The starting design is a nanobody against an HPt domain-containing protein from Gammaproteobacteria.

Target: MKTQICDPTILNLQILADIYGDESSETIVAALSGFYQAAKPYITALQQSFLEQDLSALSTVAHSLNGICGLTGVIRLATLCRQLEQAAKAKQKSVVSNLMAELTVHWPVLEKQLNFVLKQYGGADAEGIIC

Starting nanobody: QVQLQESGGGLVQAGGSLRLSCAASGTKLGDEDMGWYRQAPGKQREWVAGILGTEIKFYADFVKGRFTISRDNAKNTVFLQMNSLKPEDTAVYYCNRLPFGFLPGGQPWGKGTQVTVSS

Here is the predicted structure of the unmutated complex.
Amino acid sequence: MKTQICDPTILNLQILADIYGDESSETIVAALSGFYQAAKPYITALQQSFLEQDLSALSTVAHSLNGICGLTGVIRLATLCRQLEQAAKAKQKSVVSNLMAELTVHWPVLEKQLNFVLKQYGGADAEGIIC
Amino acid sequence: QVQLQESGGGLVQAGGSLRLSCAASGTKLGDEDMGWYRQAPGKQREWVAGILGTEIKFYADFVKGRFTISRDNAKNTVFLQMNSLKPEDTAVYYCNRLPFGFLPGGQPWGKGTQVTVSS
């Protein structure tokens, strides 16, 4: 029986389970590790594009990262990516700056949640997460 | 069928340099986002460097400043220039497409190329 709670606006395991039709530990671990491996390079590219003030690159990277988010339950990161893509296309520098600040705070929190869930599913105490 | 072949590894002393190559067959790498990864014994494969189809280059924190990724579309090849090598850089190095909406089961991995840095 699953008893763990996580913030569903950060990582929603029920959405992930619904996408894959399966709440098994094996499916959760594969989906979350795959997401992390796919997303991490693009988080770096997004931050670099912002530091270089390359809004075209930033929009492209945000679009790609949003696509990666769509196969998991990372709702807030997905929302930030959509907003970043739109703001960058519109050349709204102050909006982009604010969204990047939010992403910089959010990404470590998401990493913690991912690691917590992966430890629970891959460790000796594989408990479910109730958000 | 897409095949990625890594080469250029070898045994080198600390402080030395190596240049890795990633040649593709069965597809053109031109607009692909490409990355280098490495796997040391007993560790998970980890991302090292990336180059987007738009030629934006970015690096993992641990290698920034020492490695340079580049692409030669005429040769259908991606390179990793590795300078100031350290013993902790010892690993099998792989290239692959950077995932775009991908999960496990994406582009198959090549055999990799061994880099061994002695102290």

Numbering runs sequentially along each chain, with no antibody scheme. All structures and binding changes here are computed predictions, not observations.

The nanobody sits against a helical face. In CDR1, D33 hydrogen-bonds to target Y42. Framework W47 and CDR2's F58 cover target P41, T44 and A45, while I56 meets target A57. In CDR3, L98 lies against target P41 and Y42, and P99, L103 and P104 reach target A38, L71 and A30, respectively.

Below, mutated residues belong to the binder and their partners to the target. Each variant is made from, and compared with, the best so far, called the working design.

## Variant 1

Problem: D33 bonds to Y42, and F58 covers P41 and A45. Is D33→N/F58→D predicted to improve on the starting design?

Solution: No, it is a large step backward, with no reliable pose. Putting a charge against nonpolar P41 and A45 may be costly, though either mutation could be responsible.

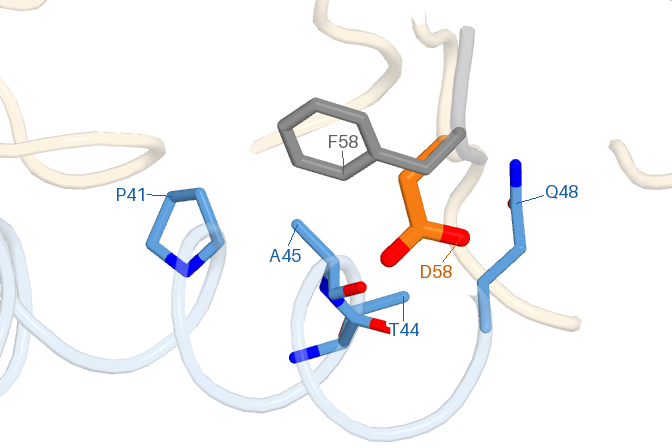
F58→D, laid onto the earlier pose near target P41 and A45, with the old side chain gray, the new orange and target residues blue. Throughout, dashed lines are the polar contacts of just the one model drawn; some don't hold up in repeat predictions, and the text doesn't count them.

## Variant 2

Problem: L98 rests against P41 and Y42, and L103 against L71. Should we expect better or worse binding from L98→G/L103→I?

Solution: Far worse, and the model cannot place the binder confidently. Glycine removes a hydrophobic side chain, plausibly leaving a gap.

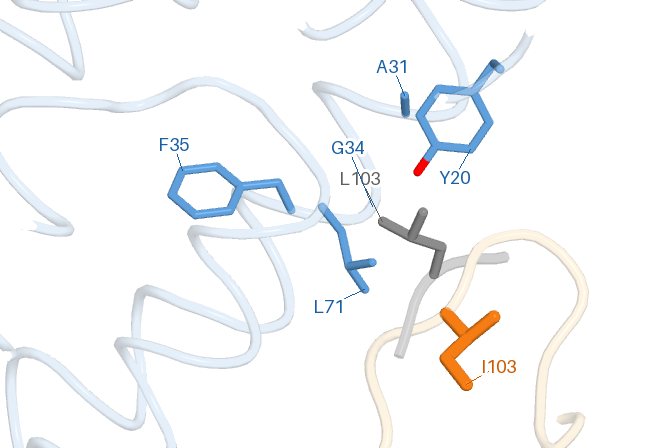
L103→I near target G34, F35 and L71.

## Variant 3

Problem: In CDR2, K57 grazes Q48; in CDR3, P99 contacts A38. Is the predicted effect of K57→G/P99→A enhancing, neutral or detrimental?

Solution: Detrimental. No dependable pose emerges, so contacts cannot explain the loss.

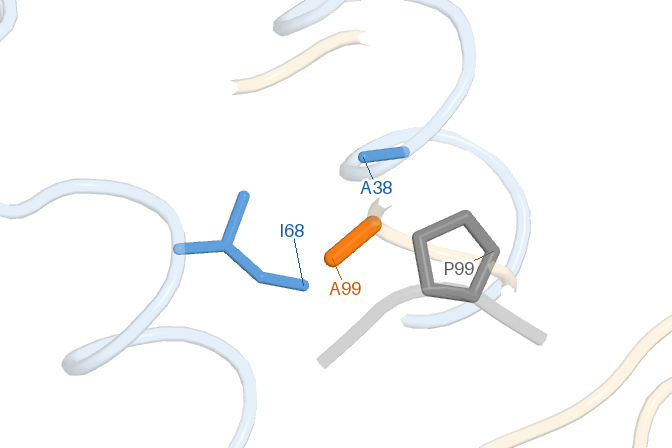
P99→A near target A38 and I68.

## Variant 4

Problem: What is the net predicted effect of K57→T/P99→G, at those same positions beside Q48 and A38?

Solution: A large loss. The placement is again uncertain, and we cannot separate the mutations' effects.

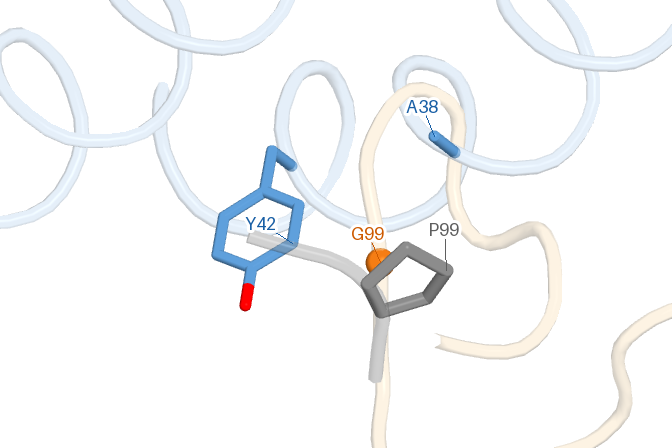
P99→G, laid onto the earlier pose near target A38 and Y42.

## Variant 5

Problem: P99 contacts A38, while F102, also in CDR3, only brushes G34 and A38. Is P99→G/F102→A a predicted improvement?

Solution: Yes, and it becomes the working design. A102 settles against Q37 and A38, and G99 lightly touches A38, Y42 and I68. Binder Y37 hydrogen-bonds to target Q37's backbone and F100 reaches G67, although I56 loosens from A57. Smaller residues may let CDR3 approach the helix more closely. Evidently P99→G can be tolerated, depending on its company.

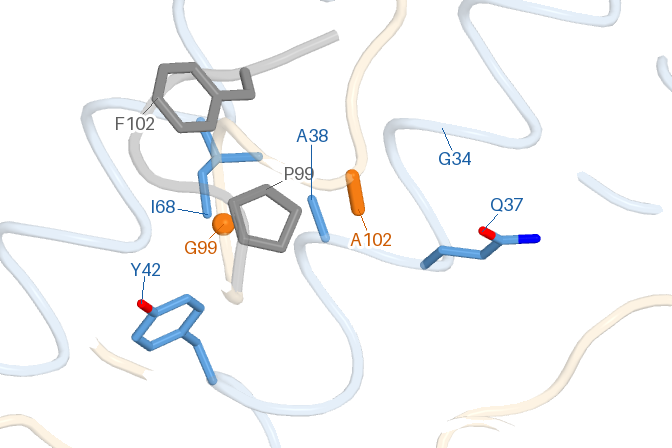
P99→G/F102→A near target G34, Q37 and A38, with the old binder laid onto the new pose.

## Variant 6

Problem: In CDR2, L52 skims Y42 and V61, and F58 now covers P41, T44 and A45. Would L52→M/F58→L be expected to bind better or worse?

Solution: Worse. M52 fits against Y42, T60 and V61, but L58 keeps only A45, and binder Y37 loses target Q37. Methionine's gains may not repay the lost aromatic coverage.

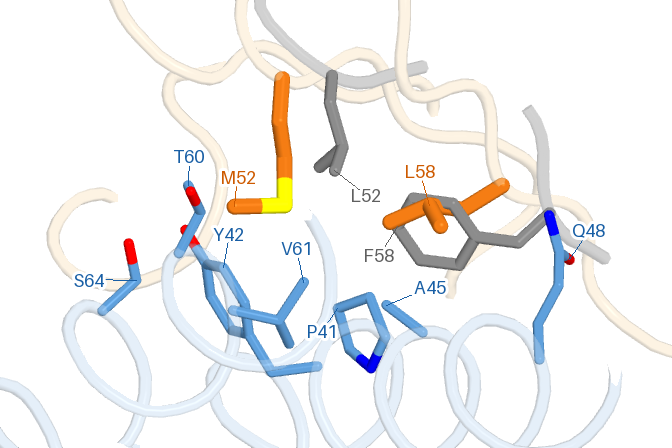
L52→M/F58→L near target P41, Y42, A45, T60 and V61.

## Variant 7

Problem: K57's backbone now hydrogen-bonds to Q48, and F58 spans P41 to A45. How would you classify the predicted effect of K57→A/F58→L?

Solution: Strongly detrimental, without a trustworthy pose. F58→L recurs in a loss, casting suspicion on it without isolating it.

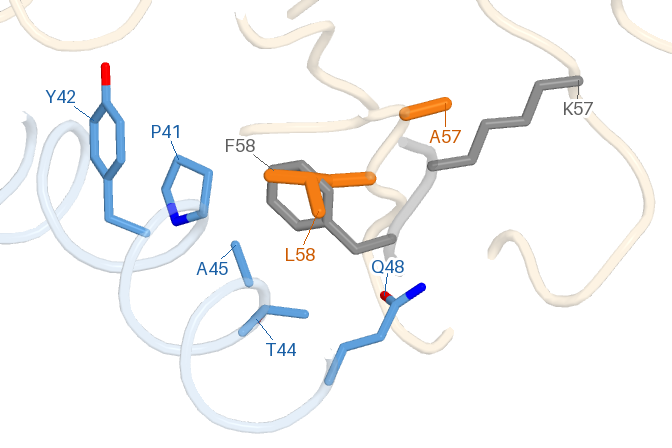
K57→A/F58→L near target P41, A45 and Q48.

## Variant 8

Problem: F58 covers P41, T44 and A45, and CDR3's P104 meets A30 and A31. What does F58→W/P104→I do to predicted binding overall?

Solution: It causes a large loss. W58 keeps those partners and hydrogen-bonds to P41's backbone, and I104 adds Y20. However, binder Y37 loses target Q37, and F100 loses G67. Extra bulk may disturb the fit elsewhere.

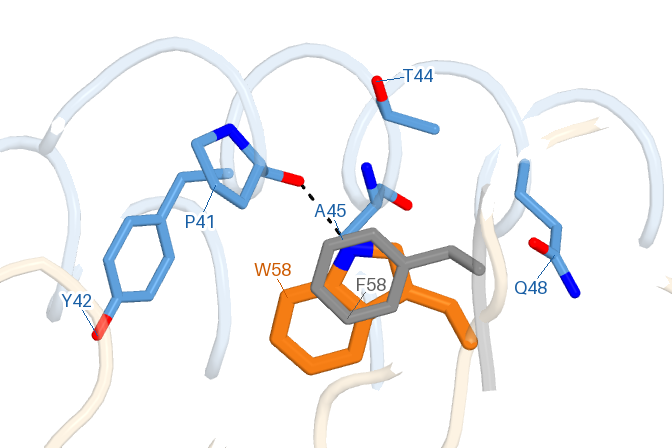
F58→W near target P41, T44 and A45.

## Variant 9

Problem: I56 lies only loosely against Q48 and A57, and K57 bonds to Q48 through its backbone. Is I56→Y/K57→S predicted to be an improvement?

Solution: Yes, and both mutations carry forward. Y56 lies along Q48, S49, E52 and A57, hydrogen-bonding to Q48, E52 and S49's backbone. S57 preserves the backbone bond. Tyrosine's ring and hydroxyl probably suit this partly polar patch, and the pair wins although binder Y37 leaves target Q37 and F58 leaves T44.

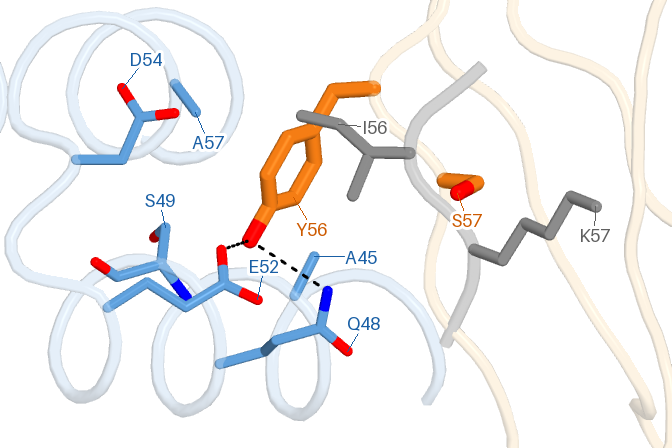
I56→Y/K57→S near target Q48, S49, E52 and A57.

## Variant 10

Problem: Y56 holds that network, while P104 touches Y20, A30 and A31. Is Y56→T/P104→V worth ordering on its predicted binding?

Solution: No, binding drops and the pose shifts. T56 merely grazes Q48, and V104 has no lasting partner. Threonine has a hydroxyl but probably lacks the reach.

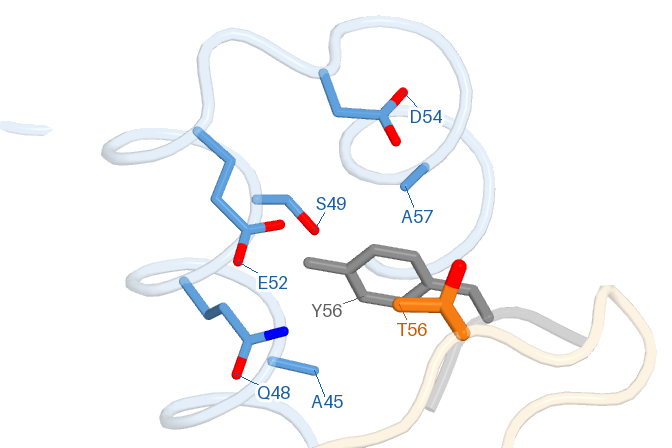
Y56→T near target Q48, S49 and E52.

## Variant 11

Problem: Neither D31 in CDR1 nor G101 in CDR3 consistently touches the target. Is D31→G/G101→E enhancing, neutral or detrimental in the model?

Solution: Enhancing, so this becomes the working design. G31 stays out of contact and E101 just brushes Q37 and A38, while A102 loses Q37 and P104 loses A30. These contacts do not explain the gain.

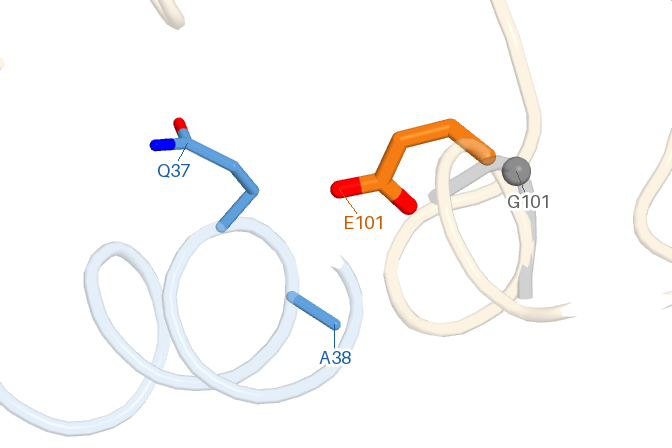
G101→E near target Q37 and A38.

## Variant 12

Problem: T54 and E55 in CDR2 have no regular target partners. What net effect is predicted for T54→S/E55→G?

Solution: Essentially none, so the working design stays. The replacements also remain clear of the target, which likely explains the tolerance.

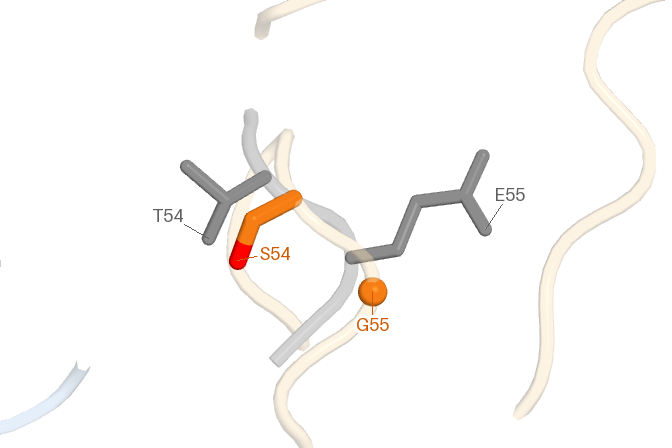
T54→S/E55→G, with no target residue close enough to draw.

## Variant 13

Problem: Y56 bonds to Q48, S49 and E52, and A102 sits against G34. Does the model see Y56→K/A102→K as an improvement?

Solution: No, it sees a large step backward. K56 forms salt bridges with E52 and D54 but gives up Q48 and S49, and K102 leaves G34. Charge pairing at an exposed surface may be a poor trade for close fit.

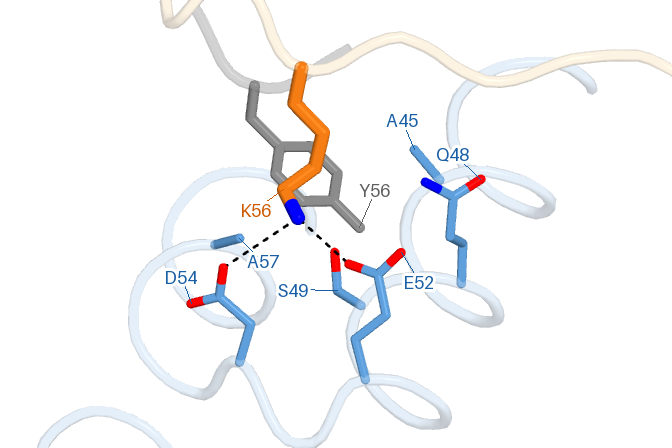
Y56→K near target Q48, E52 and D54.

## Variant 14

Problem: F58 covers P41 and A45, and neighboring Y59 skims T44 and Q48. Should F58→Y/Y59→H bind better or worse in the prediction?

Solution: Far worse. Y58 adds a hydrogen bond to P41's backbone, but H59 loses contact, S57 loses its bond to Q48, and Y56 fits less closely against E52. CDR2 may be nudged out of position.

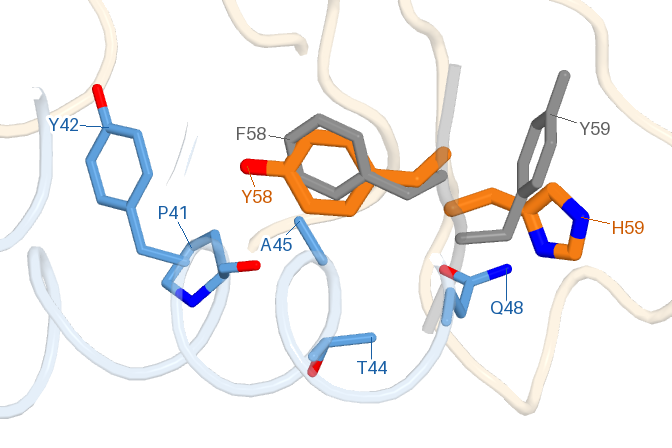
F58→Y/Y59→H near target P41, T44, A45 and Q48.

## Variant 15

Problem: K28 in CDR1 and, by now, F100 in CDR3 lack stable target contacts. How do we classify K28→T/F100→N for predicted affinity?

Solution: Neutral, and it is not kept. Neither new residue engages the target. E101 gains G34 and Q37 while L103 loses G34, perhaps an even exchange.

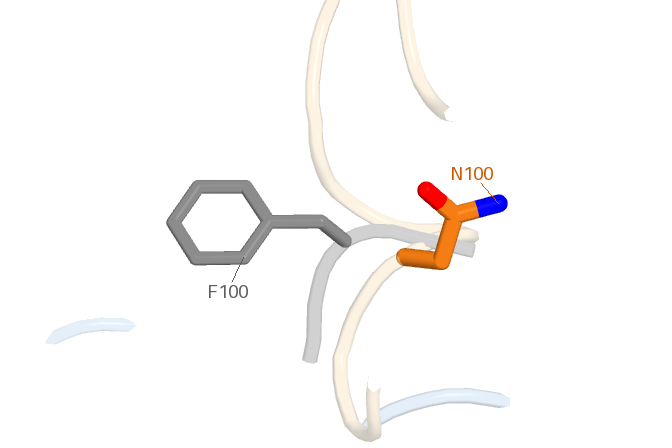
F100→N, with no target residue within drawing range.

## Variant 16

Problem: What net change in binding is computed for T54→S/F100→N, again at positions without lasting contacts?

Solution: No appreciable change, so the working design stands. Both remain unengaged, and E101 again gains contact as L103 loses G34. These side chains appear to matter little.

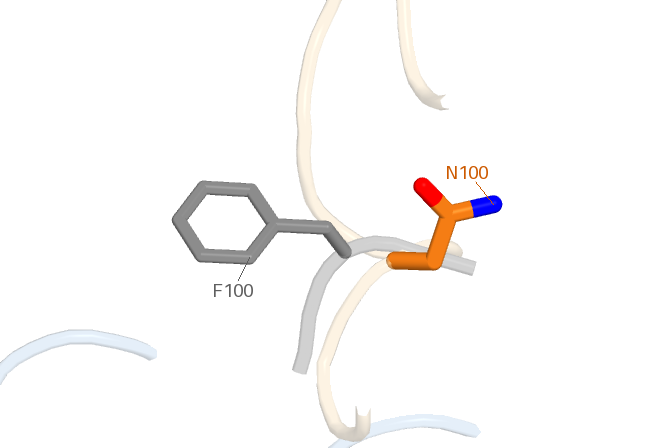
F100→N, without any target residue near enough to show.

## Variant 17

Problem: L52 rests against T60, and Y56 bonds to Q48, S49 and E52. Is L52→R/Y56→F predicted to improve on the working design?

Solution: No, it is a large setback. R52 hydrogen-bonds to T60 and S64, while F56 touches A45, Q48 and S49 without tyrosine's hydrogen bonds. The missing hydroxyl is a plausible cause, but so is confining arginine's charge in the interface.

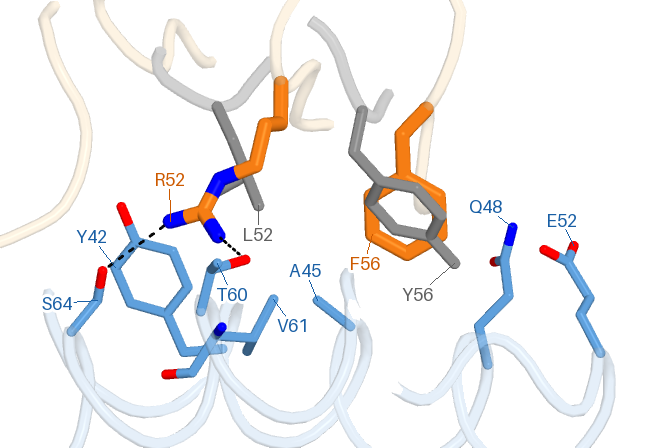
L52→R/Y56→F near target Q48, E52, T60 and S64.

## What the predictions favor

The best design is variant 11, carrying D31→G/I56→Y/K57→S/P99→G/G101→E/F102→A. It has a confidently modelled interface and is predicted to bind far better than the start.

Final nanobody: QVQLQESGGGLVQAGGSLRLSCAASGTKLGGEDMGWYRQAPGKQREWVAGILGTEYSFYADFVKGRFTISRDNAKNTVFLQMNSLKPEDTAVYYCNRLGFEALPGGQPWGKGTQVTVSS

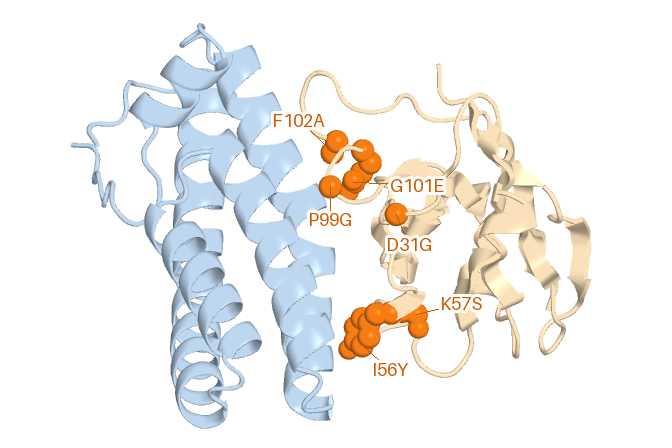
The final complex, with the target pale blue, the binder pale orange and side chains that differ from the start as orange spheres.

Because mutations came in pairs, individual preferences remain inferences. The predictions favor hydrophobic cover from binder W47, F58 and L98 over target P41, Y42, T44 and A45, with D33 hydrogen-bonding to Y42 and S64, and L52 against T60. Target Q48, S49 and E52 appear to want a ring with a hydroxyl, supplied by Y56 beside the backbone bond from S57. In CDR3, small residues at 99 and 102 do well together, with A102 and L103 against target G34 and P104 against Y20. Binder positions 28, 54, 55 and 100 tolerate the substitutions tried.

The predictions argue against replacing F58 or Y56, stripping L98's side chain, or placing long positive residues at binder positions 52 and 102. Avoid, too, judging a design by a new hydrogen bond or salt bridge when it comes at the cost of fit elsewhere.